Interviewer: A phenylalanine on one helix stands out in this site on a tetratricopeptide repeat protein from Planctomycetota. Our binder is an antibody Fv, numbered sequentially along each chain.

The target sequence is: MSEQTPGKLYDAAMKLKAEGNLEGCVDALKNILTIDPNHVQTHMALGVHQQKLGRFEEAIFHAKKVSELEPTDAFSFTQLSVIYQRCGKIFEAEEAMARAREIQGTPQRH

The starting design is: VH: QVQLQESGPGLVKPSQTLSLTCSFSGFSLSTPGSAVGWIRQPSGKGLEWLAHIDGSGFTQYNPSLKSRLTISKDTSKNQVSLKITSVTAADTAVYFCARGDLLDKYFGSWGQGTLVTVSS VL: DIQMTQSTSSLSASVGDRVTITCRASQSIGDELNWYQQKPGKAVKLLIYWASRLASGVPSRFSGSGSGTDYTLTISSLQQEDFATYFCQQSYSRLFTFGQGTKLEIK

The two are predicted to dock like this:
Amino acid sequence: MSEQTPGKLYDAAMKLKAEGNLEGCVDALKNILTIDPNHVQTHMALGVHQQKLGRFEEAIFHAKKVSELEPTDAFSFTQLSVIYQRCGKIFEAEEAMARAREIQGTPQRH
Amino acid sequence: QVQLQESGPGLVKPSQTLSLTCSFSGFSLSTPGSAVGWIRQPSGKGLEWLAHIDGSGFTQYNPSLKSRLTISKDTSKNQVSLKITSVTAADTAVYFCARGDLLDKYFGSWGQGTLVTVSS
Amino acid sequence: DIQMTQSTSSLSASVGDRVTITCRASQSIGDELNWYQQKPGKAVKLLIYWASRLASGVPSRFSGSGSGTDYTLTISSLQQEDFATYFCQQSYSRLFTFGQGTKLEIK
């Protein structure tokens, strides 16, 4: 019997989503985190997916985890900013975007 | 109705800078996650993603071309521009701009493209 | 970099045929696979996003499937207007990459 990797488990979770089993997809993604709690792609997927389901606290938790795991990656903060905005957290969104600009070195425009 | 339209020089000499402008309507870069990207296609060949920019000014570039690319925006004019420095014949292509989203990551609406030929 | 391979560059088919176009990723990409249609002189059109979701305004004869590394686009009953070039694109990585395209021609 072969042991499943986080990547293979991720593909299986996305197949459940494609079949319309959204709760099964979320459960499968959470199960990946019991094996590899720092699996960045899983945190990214949970952030986006939970935001679309209106589960804002869970979405924010996972999006923040991505930025903690990849703190020098400007994209992790840009994604976090978008999720904050869609969840109505405007101050937090502005802070995340400011962090993204700082990492990328882009001057702020008015 | 989302619409995008590319404009460019048609003909550029080798070693010069190629400048392209995307004018769009029916959406705003101010919408969270909204972005505009550039994709090119050499004649009879596949598509190559070049860059995209969102309303906050966050940019991403194809790393194989990053040293020659600059993407910028003018949100008040609903325009996004791309510059490619030091062009060669390999940069001859149809250039498309397209509407994207930073989280959904597909290009939902495209312009018709503009041909740029690099020739001496 | 994630390479996308469309092993068939050209297909010939007749109106009414069922057509399947394939795309392979060099690594697992989950459901982060999109399909586009291109006709000469026309804007490129999004058909399928996230492997299987039909884009707005796209006829239901188009469908997508797959996960991991292997993906397909299916046209259940080919129409005259479906003769075009079809591209897959991955968005799993931040460096977006496209397949080389599959041209669908009239037999």

What kind of evidence do we have?

Designer: Every structure and outcome here is computed, so each verdict reflects a modelled interface and no laboratory measurement.

Interviewer: What does heavy-chain K to L at position 105 do?

Designer: The lysine, in CDR-H3, has no consistent target contact. The mutation is predicted to stabilize the complex and is carried forward. Leucine rests against that phenylalanine, target F75, while heavy-chain L102 and light-chain R94 gain hydrogen bonds to target Q79. A nonpolar neighbor probably suits the ring better than a charged one.

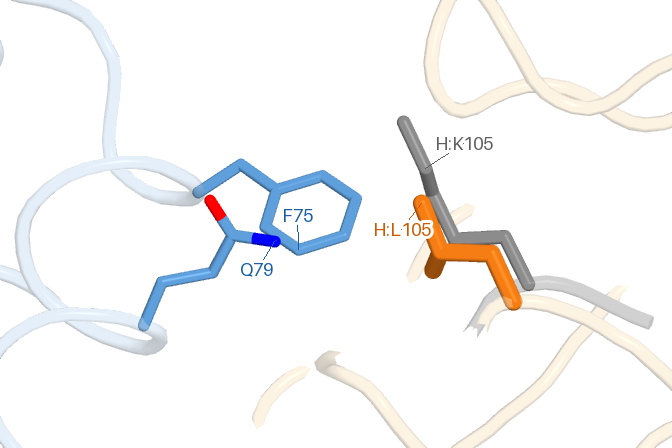
Heavy-chain K to L at position 105 is shown near target F75 and Q79, with the old side chain gray, the new one orange and target residues blue. In every panel, a dashed line is a polar contact in that particular model; the description keeps to bonds found in a majority of the models.

Interviewer: And heavy-chain F to Y at position 58?

Designer: This CDR-H2 ring lies against target A74, F75, T78 and Q104. The calculation strongly disfavors the variant relative to the best design so far. Tyrosine loses the T78 contact, and light-chain R94 loses its bond to target Q79. The added hydroxyl may disturb how the ring sits in this design.

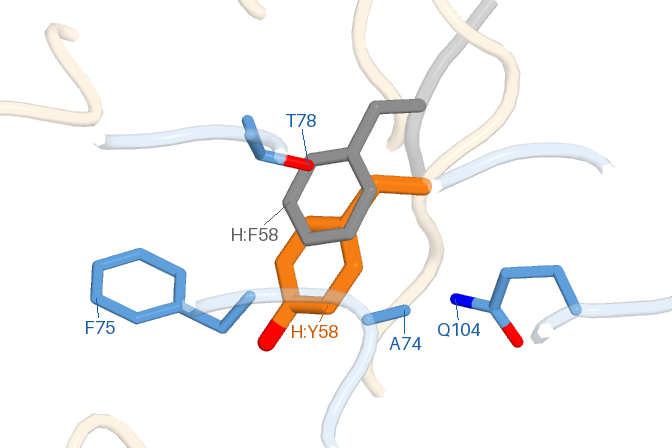
Heavy-chain F to Y at position 58 is shown with target A74, F75, T78 and Q104.

Interviewer: What about light-chain S to R at position 52?

Designer: The serine, in CDR-L2, touches target A18 and hydrogen-bonds to its backbone. This variant is a poorer predicted binder. Arginine keeps the contact without the bond, and light-chain D31 loses its salt bridge to target K17. Those losses may outweigh the contacts gained elsewhere.

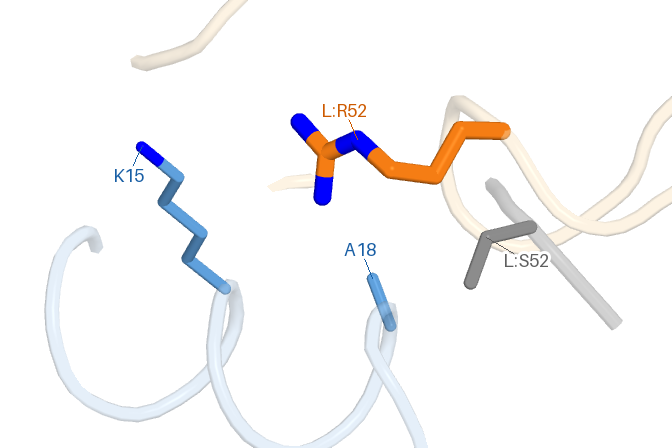
Light-chain S to R at position 52 appears beside target K15 and A18.

Interviewer: How does light-chain G to K at position 30 fare?

Designer: This CDR-L1 glycine only grazes target Y10, D11 and M14. Lysine is far inferior by the score. The binder cannot be placed reliably, so crowding by the long side chain is only a guess.

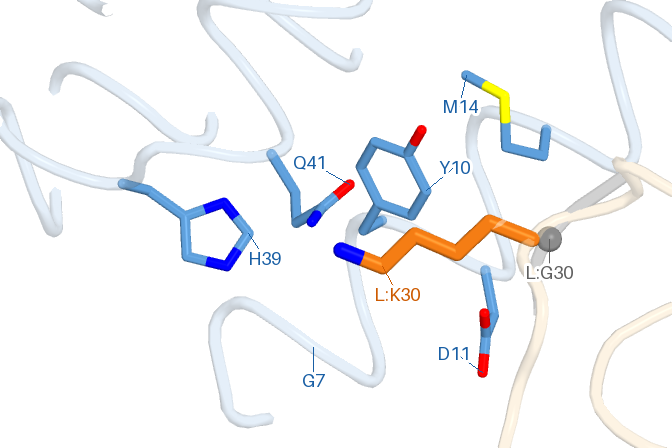
Light-chain G to K at position 30 is overlaid on the earlier pose near target Y10, D11 and M14.

Interviewer: And heavy-chain D to P at position 54?

Designer: The aspartate, in CDR-H2, brushes target T78 and M97. Proline is predicted to destabilize the complex greatly. No dependable arrangement emerges; its rigid backbone might distort the loop.

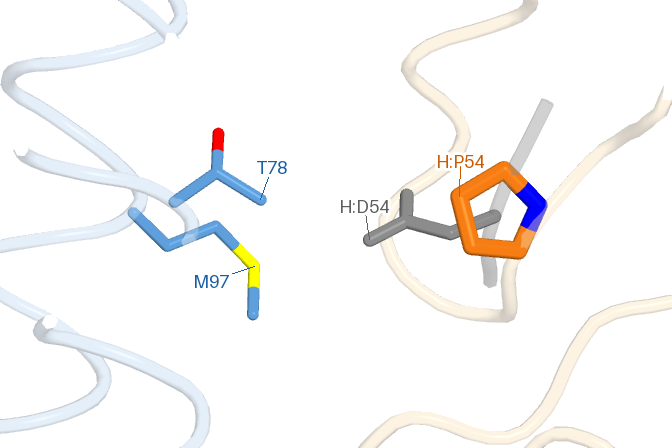
Heavy-chain D to P at position 54 is shown with target T78 and M97.

Interviewer: What happens with heavy-chain P to K at position 32 plus G to F at position 33?

Designer: In CDR-H1, the proline contacts target Q85 and bonds through its backbone to R86, while the glycine skims target V82 and R86. The pair is strongly disfavored by the calculation. The binding geometry becomes uncertain, perhaps from added bulk, and neither mutation can be blamed alone.

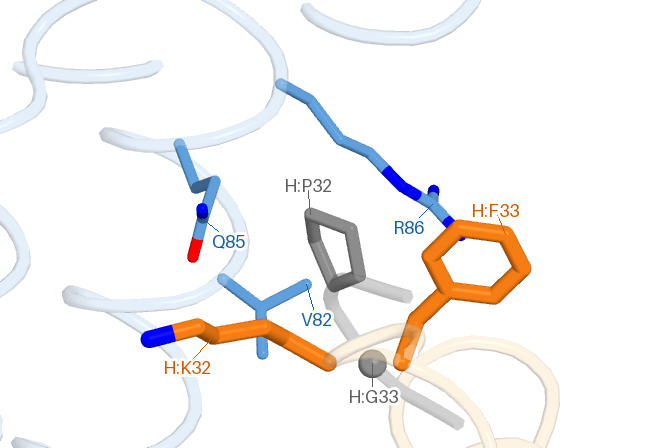
Heavy-chain P to K at position 32 and G to F at position 33 appear with target V82, Q85 and R86.

Interviewer: How about heavy-chain L to S at position 102 with light-chain W to T at position 50?

Designer: The leucine touches target F75, and its backbone bonds to Q79; the tryptophan lies against target K17 and K52. The result is a much poorer predicted binder. The antibody shifts, serine hardly reaches the target, and threonine makes no lasting contact. Shrinking both side chains probably removes useful packing.

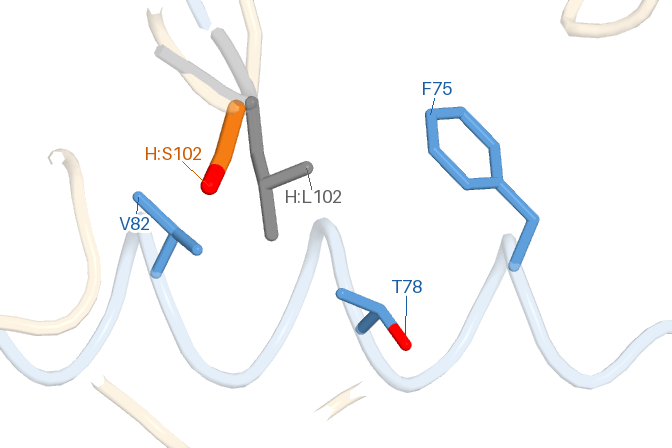
Heavy-chain L to S at position 102 is shown with target F75, T78 and V82.

Interviewer: And heavy-chain F to T at position 58?

Designer: The phenylalanine contacts target A74, F75, T78 and Q104. By the score, threonine is far inferior. There is no trustworthy pose, but a small polar side chain plausibly cannot cover the same patch.

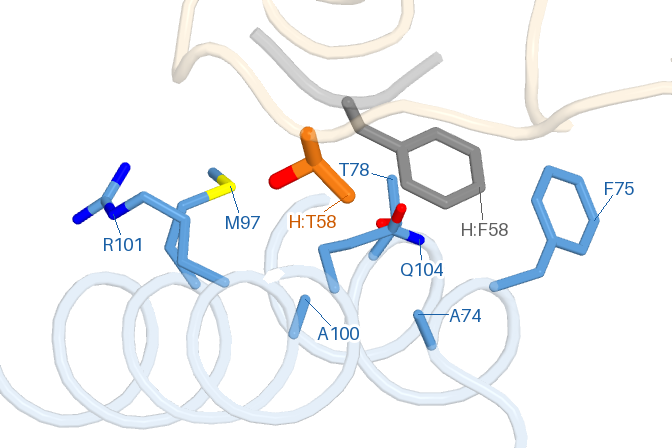
Heavy-chain F to T at position 58 appears among target A74, F75, T78 and Q104.

Interviewer: What does light-chain G to S at position 30 do?

Designer: The glycine has only glancing contact with target Y10, D11 and M14. The calculation favors serine, which joins heavy-chain L105 in the best design so far. It packs against all three and hydrogen-bonds to D11, while light-chain D31 moves from target K17 toward K15 and A18. A small hydrogen-bond donor apparently fits where lysine does not.

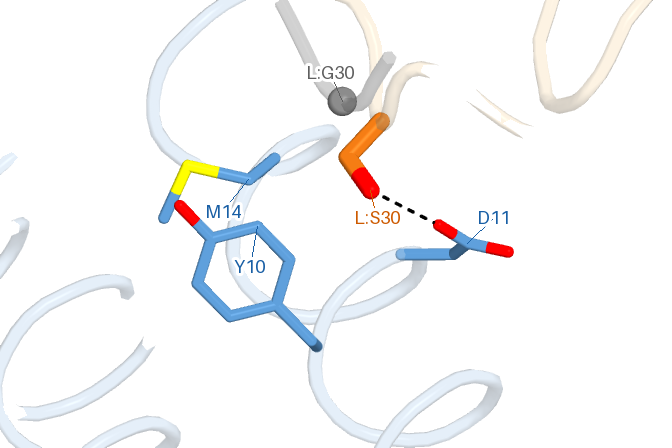
Light-chain G to S at position 30 is shown with target Y10, D11 and M14.

Interviewer: On that background, what about heavy-chain F to Y at position 58?

Designer: The original ring still meets target A74, F75, T78 and Q104. The mutation is predicted to destabilize the complex severely. This time the placement is too uncertain for contacts to explain why.

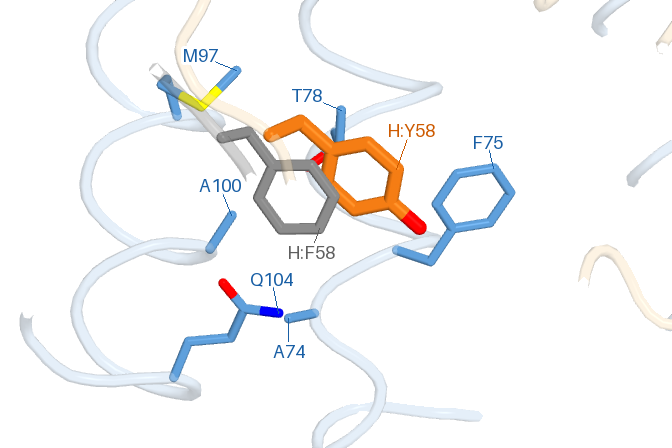
Heavy-chain F to Y at position 58 is overlaid on the earlier pose near target A74, F75, T78 and Q104.

Interviewer: And light-chain S to W at position 52?

Designer: The serine bonds to the backbone of target A18. Tryptophan makes a much poorer predicted binder. It touches target K17, A18 and G20 and bonds to the target backbone, but light-chain G66 loses its bond to target K15. As with arginine, bulk here may unsettle neighboring interactions.

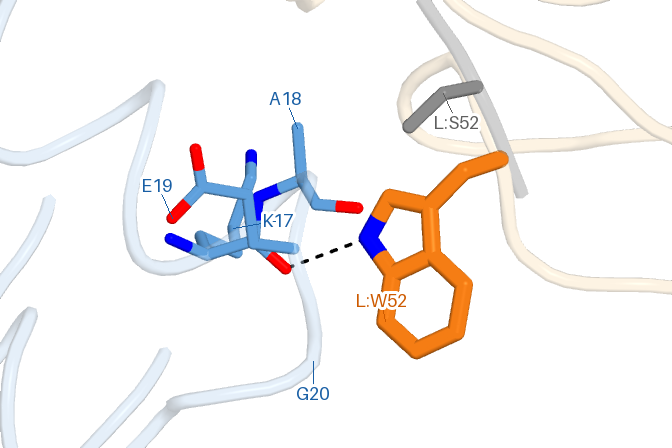
Light-chain S to W at position 52 appears beside target K17, A18, E19 and G20.

Interviewer: What of heavy-chain G to Q at position 33 with light-chain R to K at position 94?

Designer: The glycine grazes target V82 and R86. The arginine, in CDR-L3, touches target M44 and F75 and forms a salt bridge with D73. Together the mutations are strongly disfavored by the calculation. Glutamine bonds to target R86, but heavy-chain P32 stops doing so. Lysine keeps D73 and F75 but loses M44. Heavy-chain F58 and Q60 also leave target F75, which may matter, though the two mutations' effects cannot be separated.

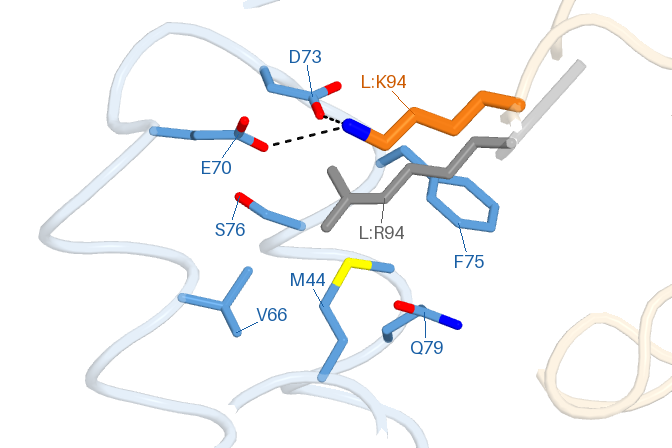
Light-chain R to K at position 94 is shown with target M44, D73 and F75.

Interviewer: How does heavy-chain D to K at position 101 fare?

Designer: This CDR-H3 aspartate forms a salt bridge with target R86. Predicted binding is essentially unchanged, and the aspartate stays. Lysine finds no regular partner, but heavy-chain P32 and L103 gain packing that may offset the lost bridge.

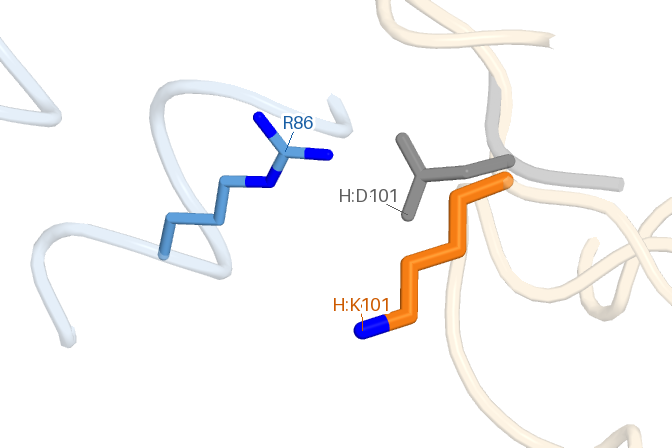
Heavy-chain D to K at position 101 appears beside target R86.

Interviewer: And heavy-chain L to I at position 103 with light-chain R to Y at position 53?

Designer: The leucine contacts target V48, Q79 and V82, and the arginine contacts target A18 and G20. This variant is far inferior by the score. The binder repositions, with isoleucine against target V82 and I83 and tyrosine against target K17, H49 and K52. Light-chain S30 loses its hold on target D11 and M14, a possible cost of either mutation.

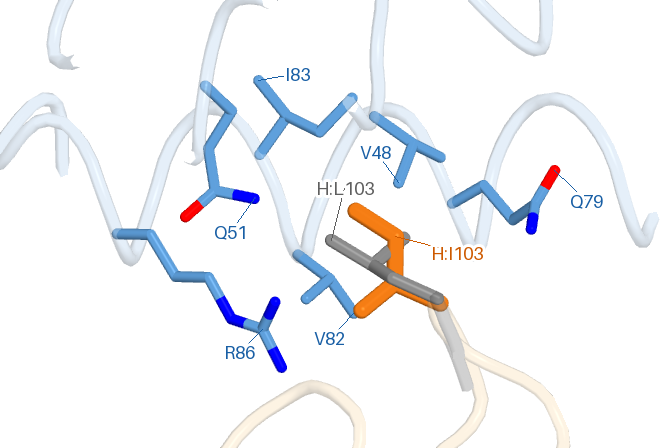
Heavy-chain L to I at position 103 is shown with target V48, Q79, V82 and I83.

Interviewer: What about light-chain R to L at position 94?

Designer: The arginine pairs with target D73 and rests on M44 and F75. Replacing it is predicted to destabilize the complex markedly. Leucine retains only F75, and the antibody shifts. This spot probably needs arginine's combination of reach and positive charge.

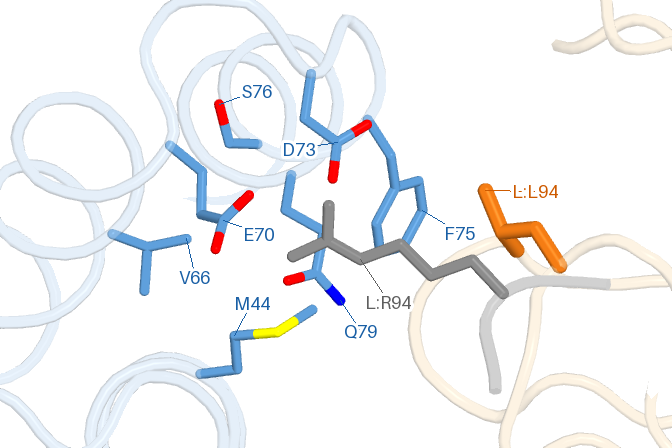
Light-chain R to L at position 94 appears with target M44, D73 and F75.

Interviewer: And light-chain R to I at position 53?

Designer: This CDR-L2 arginine lies across target A18 and G20. The calculation heavily disfavors isoleucine. It merely brushes target K17 and K52, and light-chain S30 again loses its bond to target D11. Arginine may help keep the light chain aligned on that helix.

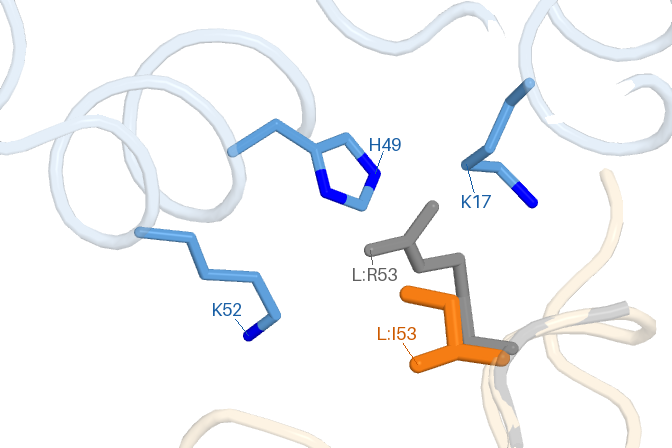
Light-chain R to I at position 53 is shown near target K17, H49 and K52, with the old binder overlaid on the new pose.

Interviewer: What happens with heavy-chain F to Y at position 58 plus G to D at position 108?

Designer: The phenylalanine touches target A74, F75, T78 and Q104; the glycine, in CDR-H3, has no regular target contact. The pair makes a much better predicted binder, and both mutations are kept. Tyrosine holds all four contacts, and heavy-chain L102 and L103 gain packing on target F75, although the aspartate itself has no stable target partner.

Tyrosine alone is strongly disfavored on this same background, so the aspartate changes the outcome, perhaps by reshaping CDR-H3. Without an aspartate-only variant, we cannot tell whether tyrosine adds anything.

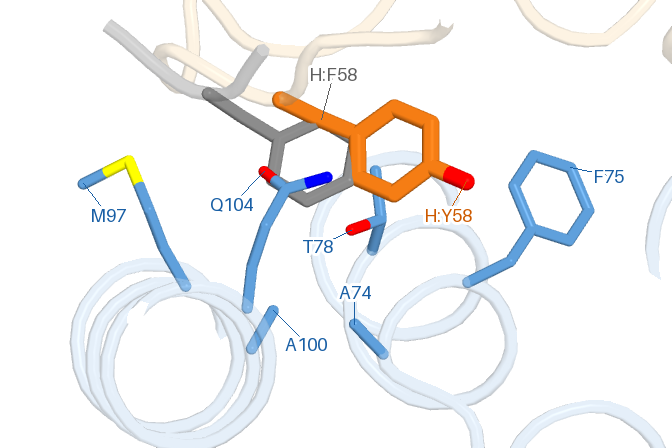
Heavy-chain F to Y at position 58 appears with target A74, F75, T78 and Q104.

Interviewer: How about light-chain D to E at position 31?

Designer: This CDR-L1 aspartate touches target K15 and A18 and forms a salt bridge with K15. Glutamate is inferior by the score. It keeps only A18, and light-chain G66 loses its bond to target K15. The extra methylene probably misplaces the charge.

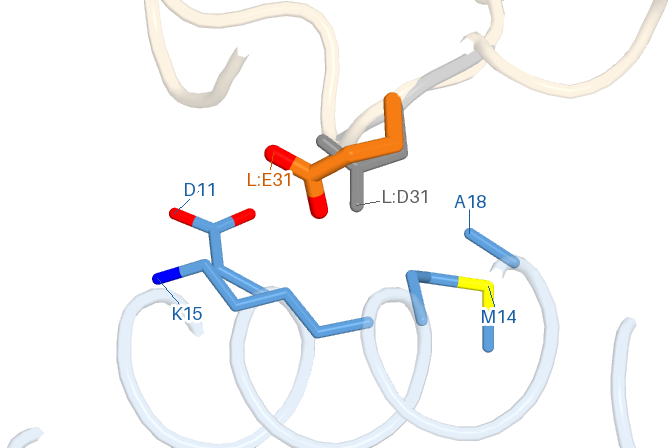
Light-chain D to E at position 31 is shown with target K15 and A18.

Interviewer: Which design is best overall?

Designer: It combines heavy-chain Y58, L105 and D108 with light-chain S30. It is a far better predicted binder than the start, with a confidently modelled interface.

Its sequence is: VH: QVQLQESGPGLVKPSQTLSLTCSFSGFSLSTPGSAVGWIRQPSGKGLEWLAHIDGSGYTQYNPSLKSRLTISKDTSKNQVSLKITSVTAADTAVYFCARGDLLDLYFDSWGQGTLVTVSS VL: DIQMTQSTSSLSASVGDRVTITCRASQSISDELNWYQQKPGKAVKLLIYWASRLASGVPSRFSGSGSGTDYTLTISSLQQEDFATYFCQQSYSRLFTFGQGTKLEIK

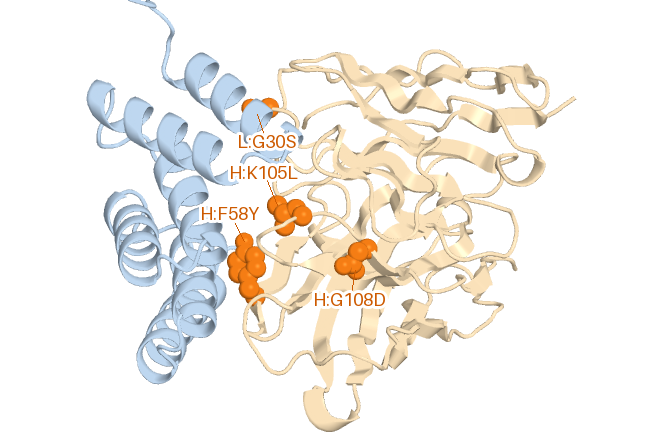
The whole final complex shows the target in pale blue and the binder in pale orange, with side chains that differ from the start as orange spheres.

Interviewer: So what does this target want from a binder?

Designer: The predictions favor nonpolar packing around target F75, from an aromatic ring at heavy-chain 58 and leucines at heavy-chain 102 and 103. They also prefer leucine to lysine at heavy-chain 105, and accept tyrosine at 58 only alongside heavy-chain D108. Light-chain R94 adds both packing on target F75 and a salt bridge to D73.

Along target Y10 to G20, they favor closely sized light-chain side chains: serines at 30 and 52 for hydrogen bonds, aspartate at 31 for target K15, and arginine at 53 for packing.

They argue against bulk at light-chain 30 and 52, proline at heavy-chain 54, and removing the ring at heavy-chain 58. Salt bridges need individual judgment: the one to target R86 appears dispensable, while mutations that remove those to D73 or K15 give poorer predicted binders.